A nanobody against an archaeal glycine cleavage system protein H

The target is glycine cleavage system protein H from Archaea, and the chain shown may be one domain of it. The binder is a nanobody of 122 residues, and both chains are numbered sequentially as shown.

Target sequence: MDEEDIEFTIAHNRRYSNAHLWFQDVKDERVMIGISEYLLADAGAVLRVNLPDQGQEIGEGDVLFSLRTEYEALRFTSPFSLRVTEVNGELESTPETINDSPYDNGWVLIIEPHADADDALLEADEYIEFLQEA

Starting nanobody sequence: QVQLQESGGGLVQAGGSLRLSCAVSGSIPNLYVMGWYRQAPGKQREFVASISSGRRTKYRDSVKGRFTISRDNAKNTVYLQMNSLKPEDTAVYYCNAFDVAPGELWTVTKYWGQGTQVTVSS

Modelled complex:
């Protein structure tokens, strides 16, 4: 079996889900959401993003947003109930920003959480341990 | 350049034990997580066990209670003690390590060993 060296980056100032979303606390008790580089390396170039509406209420387990990449369609569900406060509208015209800047300009949503989801999220070091299991 | 070298594989009867070692050589990275995978012929490589910087361990359910992972941080070596071996444990066992380099973003590099054969006869 051929050996592979794999290199990727992790933003350590945020938490992660098992679905490879990152969650970064921002001002006014809001949370910014995006996609880890680890997932994007496998998924390929993002061709389209389907964003929720600003102000939309989203329950635990409901669809948060979706992507179409060159290889697959991906749906991301919310790990807790929340209200969408902002969406990254630039992704409608330049979805590849997600690939180019996954931890900065490629952010997807800003939300207000309605519930504490500490049990659903991993610290950056725990996420790295989770990636070894996958 | 970092290299992982496994040792301790071999042929053993069912119910027996083996101890695998994985030593890191070359430039000494800051190894955050080390672990073991295995691959039987015609099957996908599967996770066996991992150990973080001397504290957290995780195991595949089918080996929990039979296998024990440990590490010696001074020697940059990880061990897998395999007890009560079964024929279904037969595989090539690969050592694996995640090096985490600090920075504005953490840079994670995943290294693999060459593998050591474990064969459990019935």
């Amino acid at each position: 079996m051929d050996e592979e060296d794999i290199e990727f980056t992790i933003a350590h100032n945020r938490r992660y889900s098992n679905a490879h979303l990152w969650f970064q606390d921002v001002k006014d008790e809001r949370v910014m959401i995006g996609i880890s580089e680890y997932l994007l390396a496998d998924a390929g170039a993002v061709l389209r993003v389907n964003l929720p509406d600003q102000g939309q209420e989203i329950g635990e387990g409901d669809v948060l947003f979706s992507l179409r990449t060159e290889y697959e369609a991906l749906r991301f569900t919310s790990p807790f109930s929340l209200r969408v406060t902002e969406v990254n509208g630039e992704l409608e015209s330049t979805p590849e920003t997600i690939n180019d800047s996954p931890y900065d300009n490629g952010w997807v949503l800003i939300i207000e959480p309605h519930a504490d989801a500490d049990d659903a999220l991993l610290e950056a070091d725990e996420y790295i341990e989770f990636l070894q299991e996958a | 350049q970092v290299q992982l070298q496994e040792s301790g594989g071999g042929l053993v009867q069912a119910g027996g034990s083996l101890r695998l070692s994985c030593a890191v050589s070359g430039s000494i990275p800051n190894l955050y997580v080390m672990g073991w995978y295995r691959q039987a012929p015609g099957k996908q490589r599967e996770f066996v066990a991992s150990i973080s910087s001397g504290r957290r361990t995780k195991y595949r359910d089918s080996v929990k209670g039979r296998f024990t992972i440990s590490r010696d941080n001074a020697k940059n070596t990880v061990y897998l003690q395999m007890n009560s071996l079964k024929p279904e444990d037969t595989a090539v066992y690969y050592c694996n390590a995640f090096d985490v380099a600090p920075g504005e973003l953490w840079t994670v590099t995943k290294y693999w060993g060459q593998g050591t054969q474990v064969t459990v006869s019935s």

Every structure described here is a computed model, and every stated effect on binding comes from a computed interface score, not from an experiment.

Trial 1 made three substitutions in CDR3 of the starting sequence: V100I, T107R and K110R. The triple variant was superior by the score and became the parent sequence. V100 had come only slightly near the target's I128, whereas I100 rested against it. T107 had touched the target's E7; R107 formed a salt bridge with it, a natural match of positive and negative charge that may have helped. R110 kept the backbone pairing that K110 had made with the target's I6, and its side chain added a hydrogen bond to the backbone of L131. The three changes were not separated, so none can claim the gain.

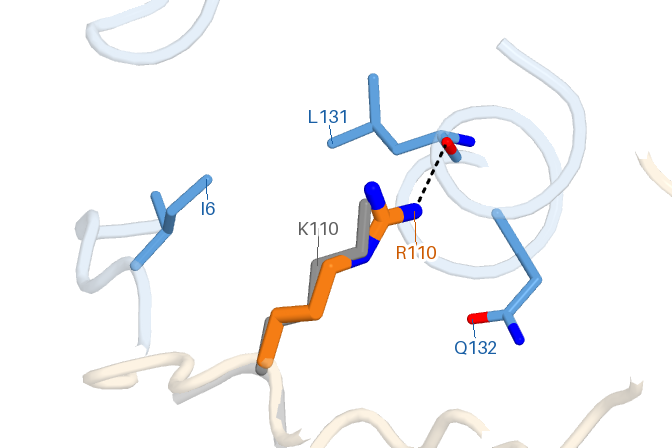
K110R in the binder, near the target's I6, L131 and Q132, with the old side chain in gray, the new one in orange and the target's residues in blue. Each close-up shows one of several predicted models, with close polar atoms joined by dashes; only those that persist from model to model count as bonds in the text.

Trial 2 combined Y32K in CDR1 with W106Y and T109S in CDR3. It was predicted to bind far worse, and the parent sequence stayed as it was. Y32 had hydrogen-bonded to the target's D125 and E129; K32 made a salt bridge with D125 but lost E129. W106 had lain across I10, H12, A124, D125 and I128 of the target. Y106 preserved the backbone pairing with I10 but no longer reached A124 or D125, perhaps because tyrosine is smaller than tryptophan. Position 109 made only slight contact before and after.

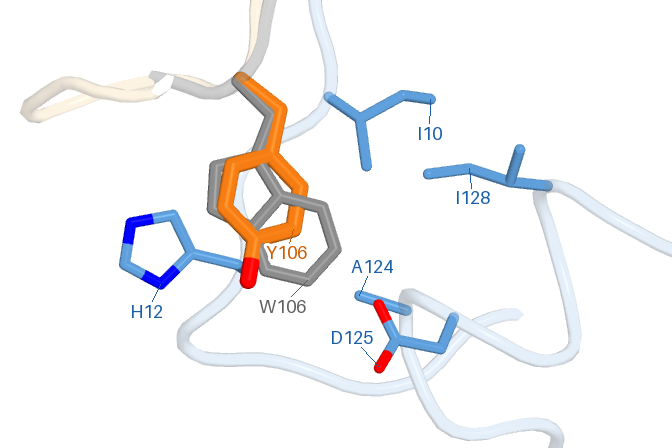
W106Y in the binder, near the target's I10, H12, A124, D125 and I128.

Trial 3 tested K58Y in CDR2 together with T109S and Y111R in CDR3. This version ranked lower than the parent sequence, which was kept. K58 had both touched the target's E133 and formed a salt bridge with it; Y58 kept the touch but, being uncharged, could not keep the salt bridge, a plausible part of the loss. Positions 109 and 111 stayed marginal, near I6 and E7 and near D5 respectively. Elsewhere, the unchanged Y32 lost its hydrogen bonds to the target's D125 and E129.

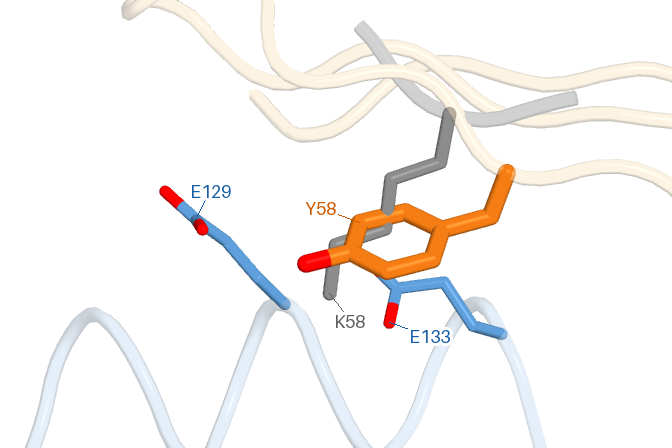
K58Y in the binder, near the target's E129 and E133.

Trial 4 placed three substitutions in CDR3: I100T, T109I and R110T. The result was far less likely to bind, by the model, and was set aside. In the parent sequence, I100 sat against the target's I128, while R110 paired with I6 through its backbone and reached the backbone of L131 with its side chain. The new side chains could not be placed with confidence, so their contacts cannot account for the result. One possible factor is that threonine is smaller and more polar than isoleucine, a poorer partner for I128.

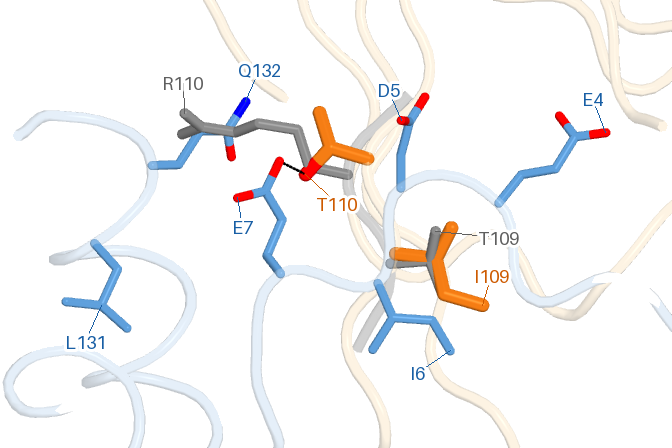
R110T and T109I in the binder, near the target's I6, E7 and L131.

Trial 5 joined G35T in CDR1 with F98N and W106Y in CDR3. By the score it was far inferior, and the parent sequence was retained. T35 gained a hydrogen bond to the target's Q132, where G35 had made only slight contact. F98, however, had covered F8, I128, L131 and Q132, and N98 kept only faint contact with I128 and Q132. Y106 again held the backbone pairing with I10 but lost A124, D125 and I128. Replacing a greasy aromatic ring with polar asparagine probably suited this patch poorly, though the trial does not isolate that effect.

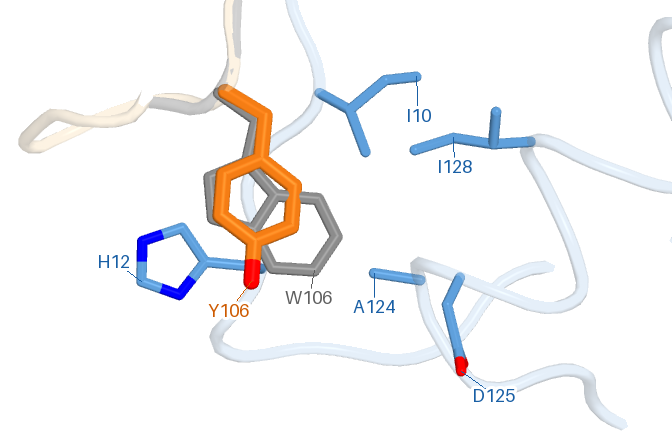
W106Y in the binder, near the target's I10, H12, A124, D125 and I128.

Trial 6 changed one residue in each loop: Y32N in CDR1, K58I in CDR2 and L105I in CDR3. The combination ranked far lower, so nothing was carried forward. N32 lost the hydrogen bonds that Y32 had made to the target's D125 and E129. I58 still touched E133 but gave up the salt bridge, as an uncharged side chain must. L105 had nestled among T9, A11 and Y103; I105 kept the first two and lost Y103. The weaker hold on the target's acidic residues may have contributed.

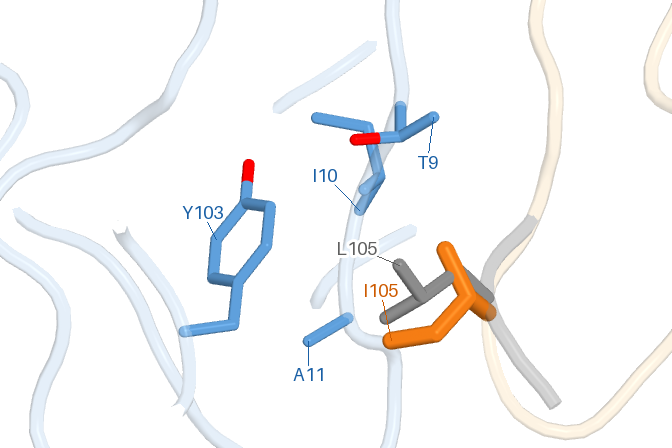
L105I in the binder, near the target's T9, I10, A11 and Y103.

Trial 7 introduced Y32F in CDR1, with N96Q and G103W in CDR3. It was predicted to bind far worse than the parent sequence, which remained in place. F32 rested on the target's D125 and I128 but, lacking tyrosine's hydroxyl, lost the hydrogen bonds to D125 and E129, a likely cost. Q96 maintained N96's hydrogen bond to Q132 and added contact with it. Despite its size, W103 met H12 no more firmly than G103 had. R110 also lost its bond to the backbone of L131.

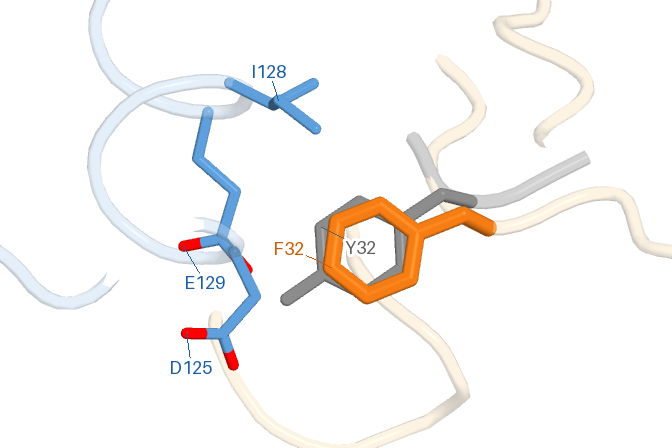
Y32F in the binder, near the target's D125, I128 and E129.

Trial 8 paired Y32F in CDR1 with G103S and R110G in CDR3. This variant was inferior by the score, and the parent sequence stood. F32 touched the target's D125, I128 and E129, yet again without hydrogen bonds. S103, like G103, had only slight contact with H12. G110 kept the backbone pairing with I6; having no side chain to reach with, it lost the bond to the backbone of L131, which may have mattered. T109 moved against E7, while the framework residue W112 lost its contact with E3.

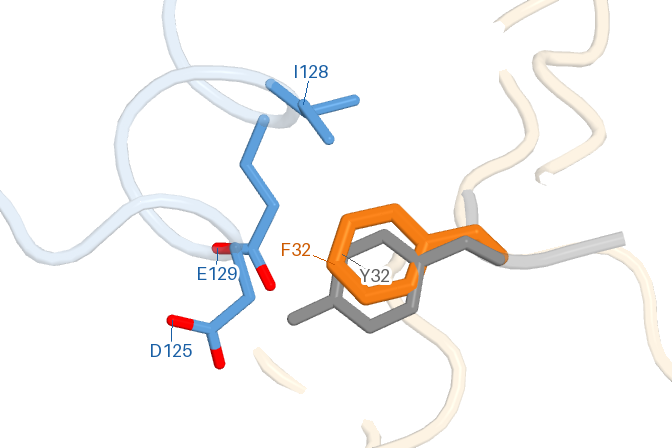
Y32F in the binder, near the target's D125, I128 and E129.

Trial 9 made P29S and Y32K in CDR1 and F98W in CDR3. The new version ranked higher, and all three substitutions passed into the parent sequence. Position 29 had no steady contact with the target either way. K32 exchanged tyrosine's hydrogen bonds for salt bridges with both D125 and E129. W98 covered the same F8, I128, L131 and Q132 as F98 and added a hydrogen bond to Q132. R110 shifted its side-chain bonding from the backbone of L131 to the backbones of D2 and E4, and S50 now touched Q132. Tryptophan's pairing of a broad greasy surface with a polar group may suit this patch, but the changes came together.

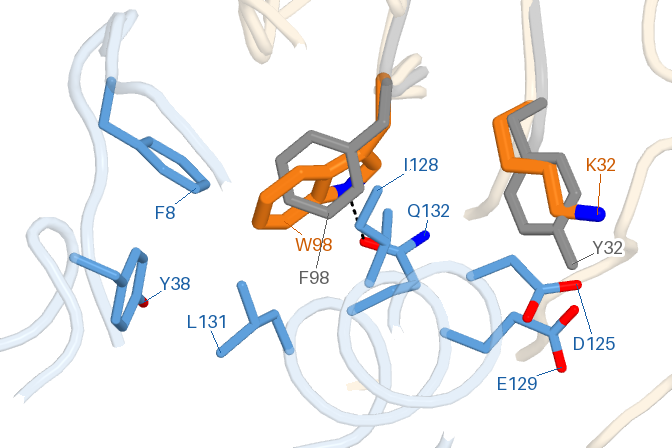
F98W and Y32K in the binder, near the target's F8, D125, I128, E129, L131 and Q132.

Trial 10 altered S50T and K58R in CDR2 and T109L in CDR3. It was far less likely to bind, by the model, and the parent sequence was unchanged. R58 formed a salt bridge with the target's E133, which K58 had merely touched in this parent. Against that, T50 lost the contact S50 had made with Q132, W98 came away from I128, and R110 lost its bonds to the backbones of D2 and E4. L109 pressed on E7, perhaps an awkward match of a greasy side chain with a charged one.

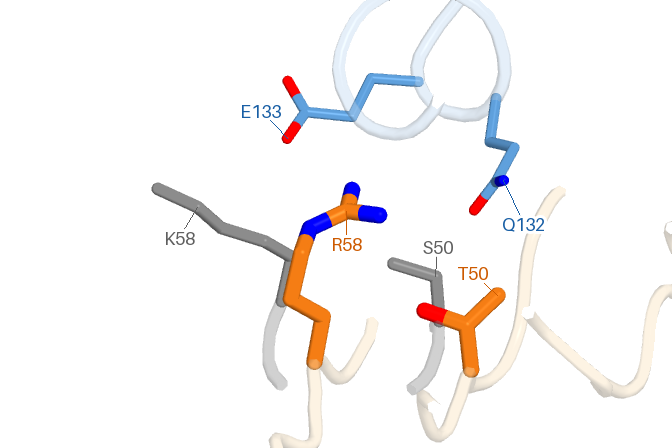
K58R and S50T in the binder, near the target's Q132 and E133.

Trial 11 brought in S52N in CDR2 with G103L and L105I in CDR3. The score placed it far below the parent sequence, which was kept. N52 retained S52's contact with the target's E129 and added a hydrogen bond. I105 touched the same T9, A11 and Y103 as L105. The visible loss was at position 103, where the backbone of G103 had hydrogen-bonded to H12 and L103 made only slight contact. Leucine's added bulk may have disturbed that bond, although this alone hardly explains so large a drop.

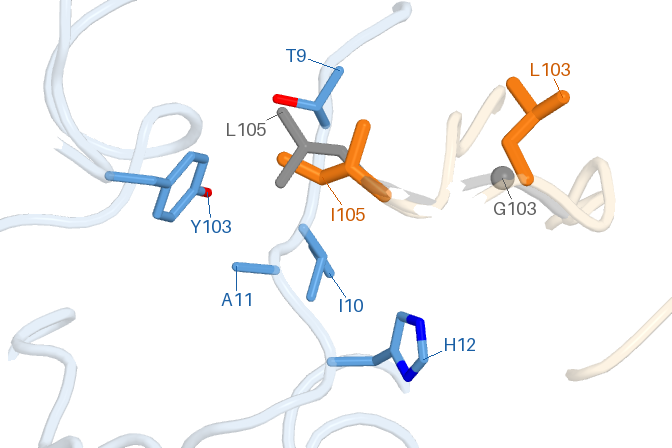
L105I and G103L in the binder, near the target's T9, A11, H12 and Y103.

Trial 12 carried S50R in CDR2, plus G103T and L105I in CDR3. It was predicted to bind far worse, and the parent sequence held its place. In that parent, S50 touched the target's Q132, the backbone of G103 hydrogen-bonded to H12, and L105 lay against T9, A11 and Y103. The model did not settle on a reliable position for any of the replacements. The contacts therefore give no explanation for the result.

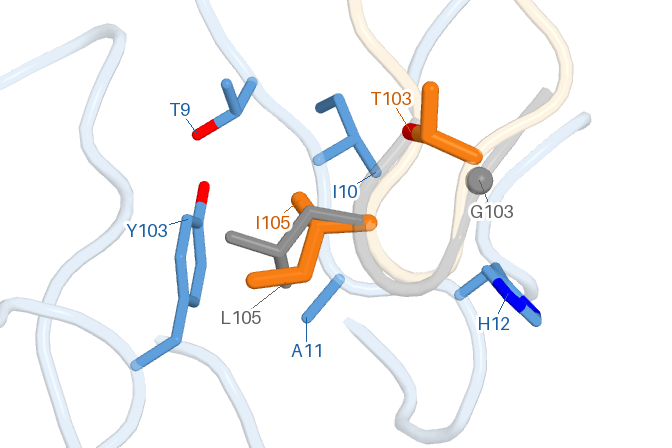
L105I and G103T in the binder, near the target's T9, A11, H12 and Y103.

Trial 13 changed three CDR3 residues: W98E, I100L and R107M. The variant ranked lower, and none of its substitutions was kept. E98 still hydrogen-bonded to the target's Q132 but lost F8, I128 and L131, greasy neighbors that a charged side chain probably suits badly. L100 barely met I128, which I100 had touched firmly. M107 stayed against E7 and reached T9, but the salt bridge from R107 was gone. R45, V108 and R110 also each lost a contact, with E3, I10 and the backbone of D2 respectively.

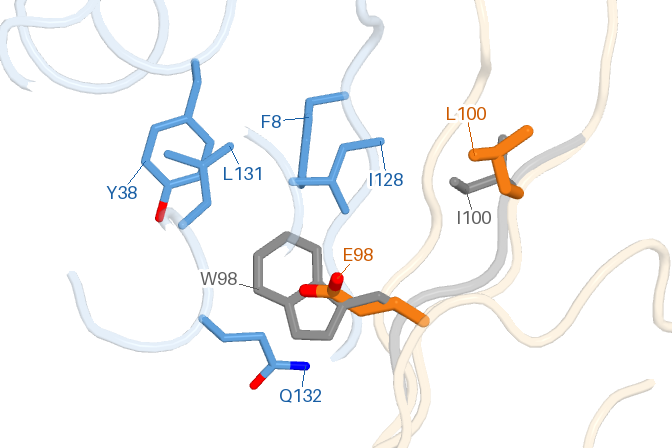
W98E and I100L in the binder, near the target's F8, I128, L131 and Q132.

Trial 14 combined K58Y in CDR2 with A101T and Y111R in CDR3. It was superior by the score, and all three changes entered the parent sequence. Y58 kept K58's contact with the target's E133 and added a hydrogen bond to E129. R111 rested on D5, which Y111 had scarcely met; opposite charges make that a sensible pairing. Position 101 had no steady contact before or after, and T109 now touched E7. K58Y and Y111R had also appeared in trial 3, which fared worse, but there they came with T109S and in an earlier parent, so their value seems to depend on the surroundings.

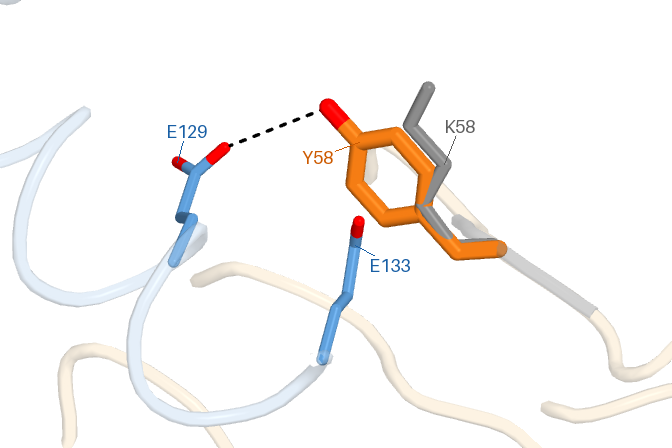
K58Y in the binder, near the target's E129 and E133.

Trial 15 tried G103E, W106Y and T109S, all in CDR3. By the model this version was less likely to bind, and the parent sequence remained. E103 lost the backbone hydrogen bond to the target's H12. Y106 kept I10 and H12 but not A124, D125 or I128, in keeping with its smaller size. S109 still touched E7. R111 gained a salt bridge with E7 just as R107 lost its own, so one arginine's gain was offset by the other's loss.

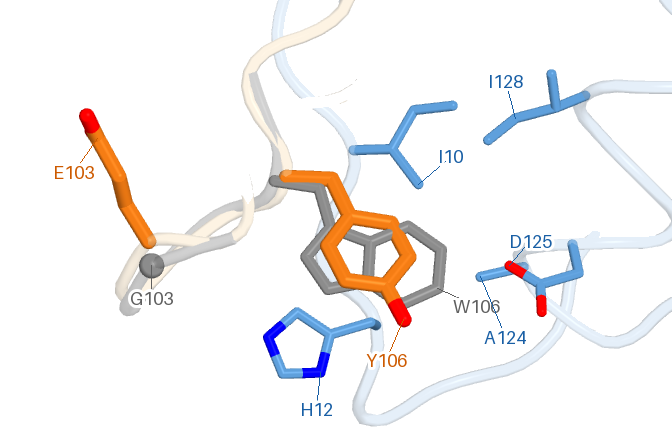
W106Y and G103E in the binder, near the target's I10, H12, A124, D125 and I128.

Trial 16 put T57P in CDR2 alongside W106Y and T109S in CDR3. It ranked below the parent sequence, which was retained. Position 57 had no steady contact with the target in either form. Y106 again lost A124, D125 and I128, a shortfall that tyrosine's smaller surface may explain. S109 dropped to slight contact with I6 and E7, though R111 gained a salt bridge with E7. Contacts also disappeared from V33 and S52 to E129, and from S50 to Q132.

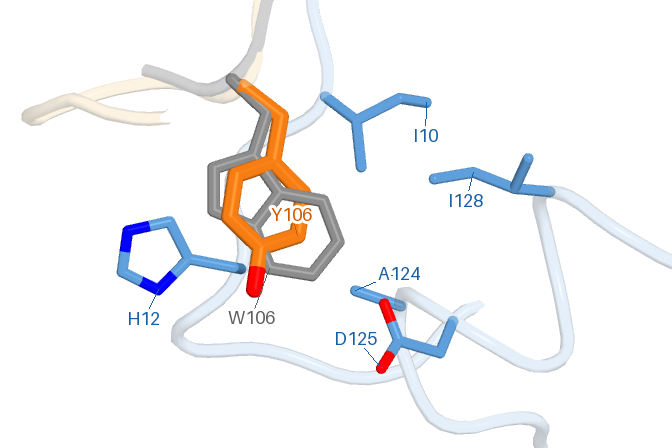
W106Y in the binder, near the target's I10, H12, A124, D125 and I128.

Trial 17 joined T57P in CDR2 with L105P and W106Y in CDR3. It was far inferior by the score, and the parent sequence was not changed. There, L105 touched the target's T9, A11 and Y103, while W106 paired with I10 through its backbone and covered I10, H12, A124, D125 and I128. None of the new residues could be placed reliably, so no contact-level account is possible. Proline cannot donate a backbone hydrogen bond, which may have disturbed this paired stretch.

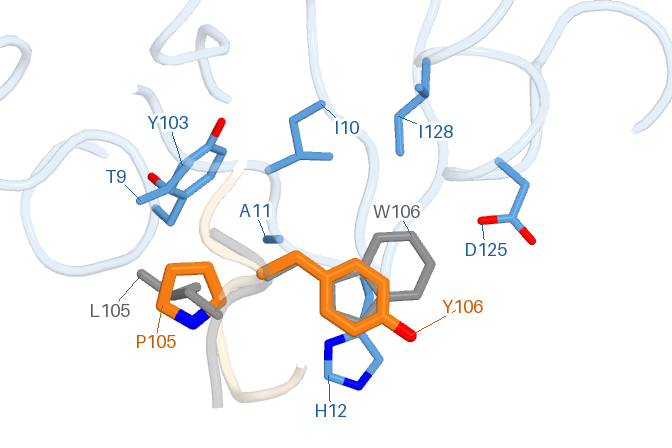
W106Y and L105P in the binder, near the target's T9, A11, Y103, A124 and I128.

The best design overall is the one from trial 14, which is predicted to bind far better than the starting sequence.

Final nanobody sequence: QVQLQESGGGLVQAGGSLRLSCAVSGSISNLKVMGWYRQAPGKQREFVASISSGRRTYYRDSVKGRFTISRDNAKNTVYLQMNSLKPEDTAVYYCNAWDITPGELWRVTRRWGQGTQVTVSS

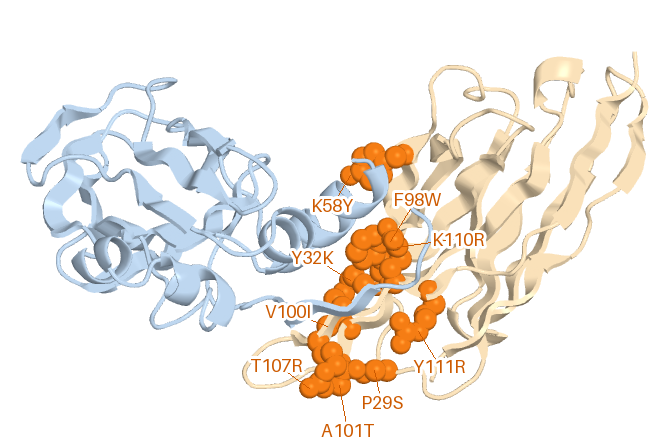
The whole final complex, with the target in pale blue, the binder in pale orange and the side chains that differ from the start as orange spheres.

The predictions favor a binder whose CDR3 pairs through its backbone with the target's strand at I6, F8 and I10, while its side chains cover the helix from A124 to E133. At position 106 they favor tryptophan: tyrosine kept the strand pairing wherever it could be placed but lost part of the helix, and every trial containing it did worse, though never with W106Y alone. Position 98 wants a large aromatic side chain, with tryptophan in the best design; asparagine and glutamate both appeared in losing combinations. Position 100 favors isoleucine against I128. Leucine is the choice to keep at 105, although isoleucine there sometimes preserved every contact, so the reason is unclear.

The target's acidic residues favor positive or hydrogen-bonding partners: arginine at 107 for E7, arginine at 111 near D5, and lysine at 32 near D125. Tyrosine at 58 worked in the later parent but not in the earlier one. Arginine at 110 can also reach backbone groups on the target. Glycine at 103 is best left alone, since all five replacements fell in losing trials, as did every change at T109. What to avoid, then, is shrinking W106, placing polar or acidic groups at 98, and trusting one new hydrogen bond or salt bridge to make up for contacts lost elsewhere. Because substitutions were always tested in groups, these remain preferences of the model, not proven effects of single residues.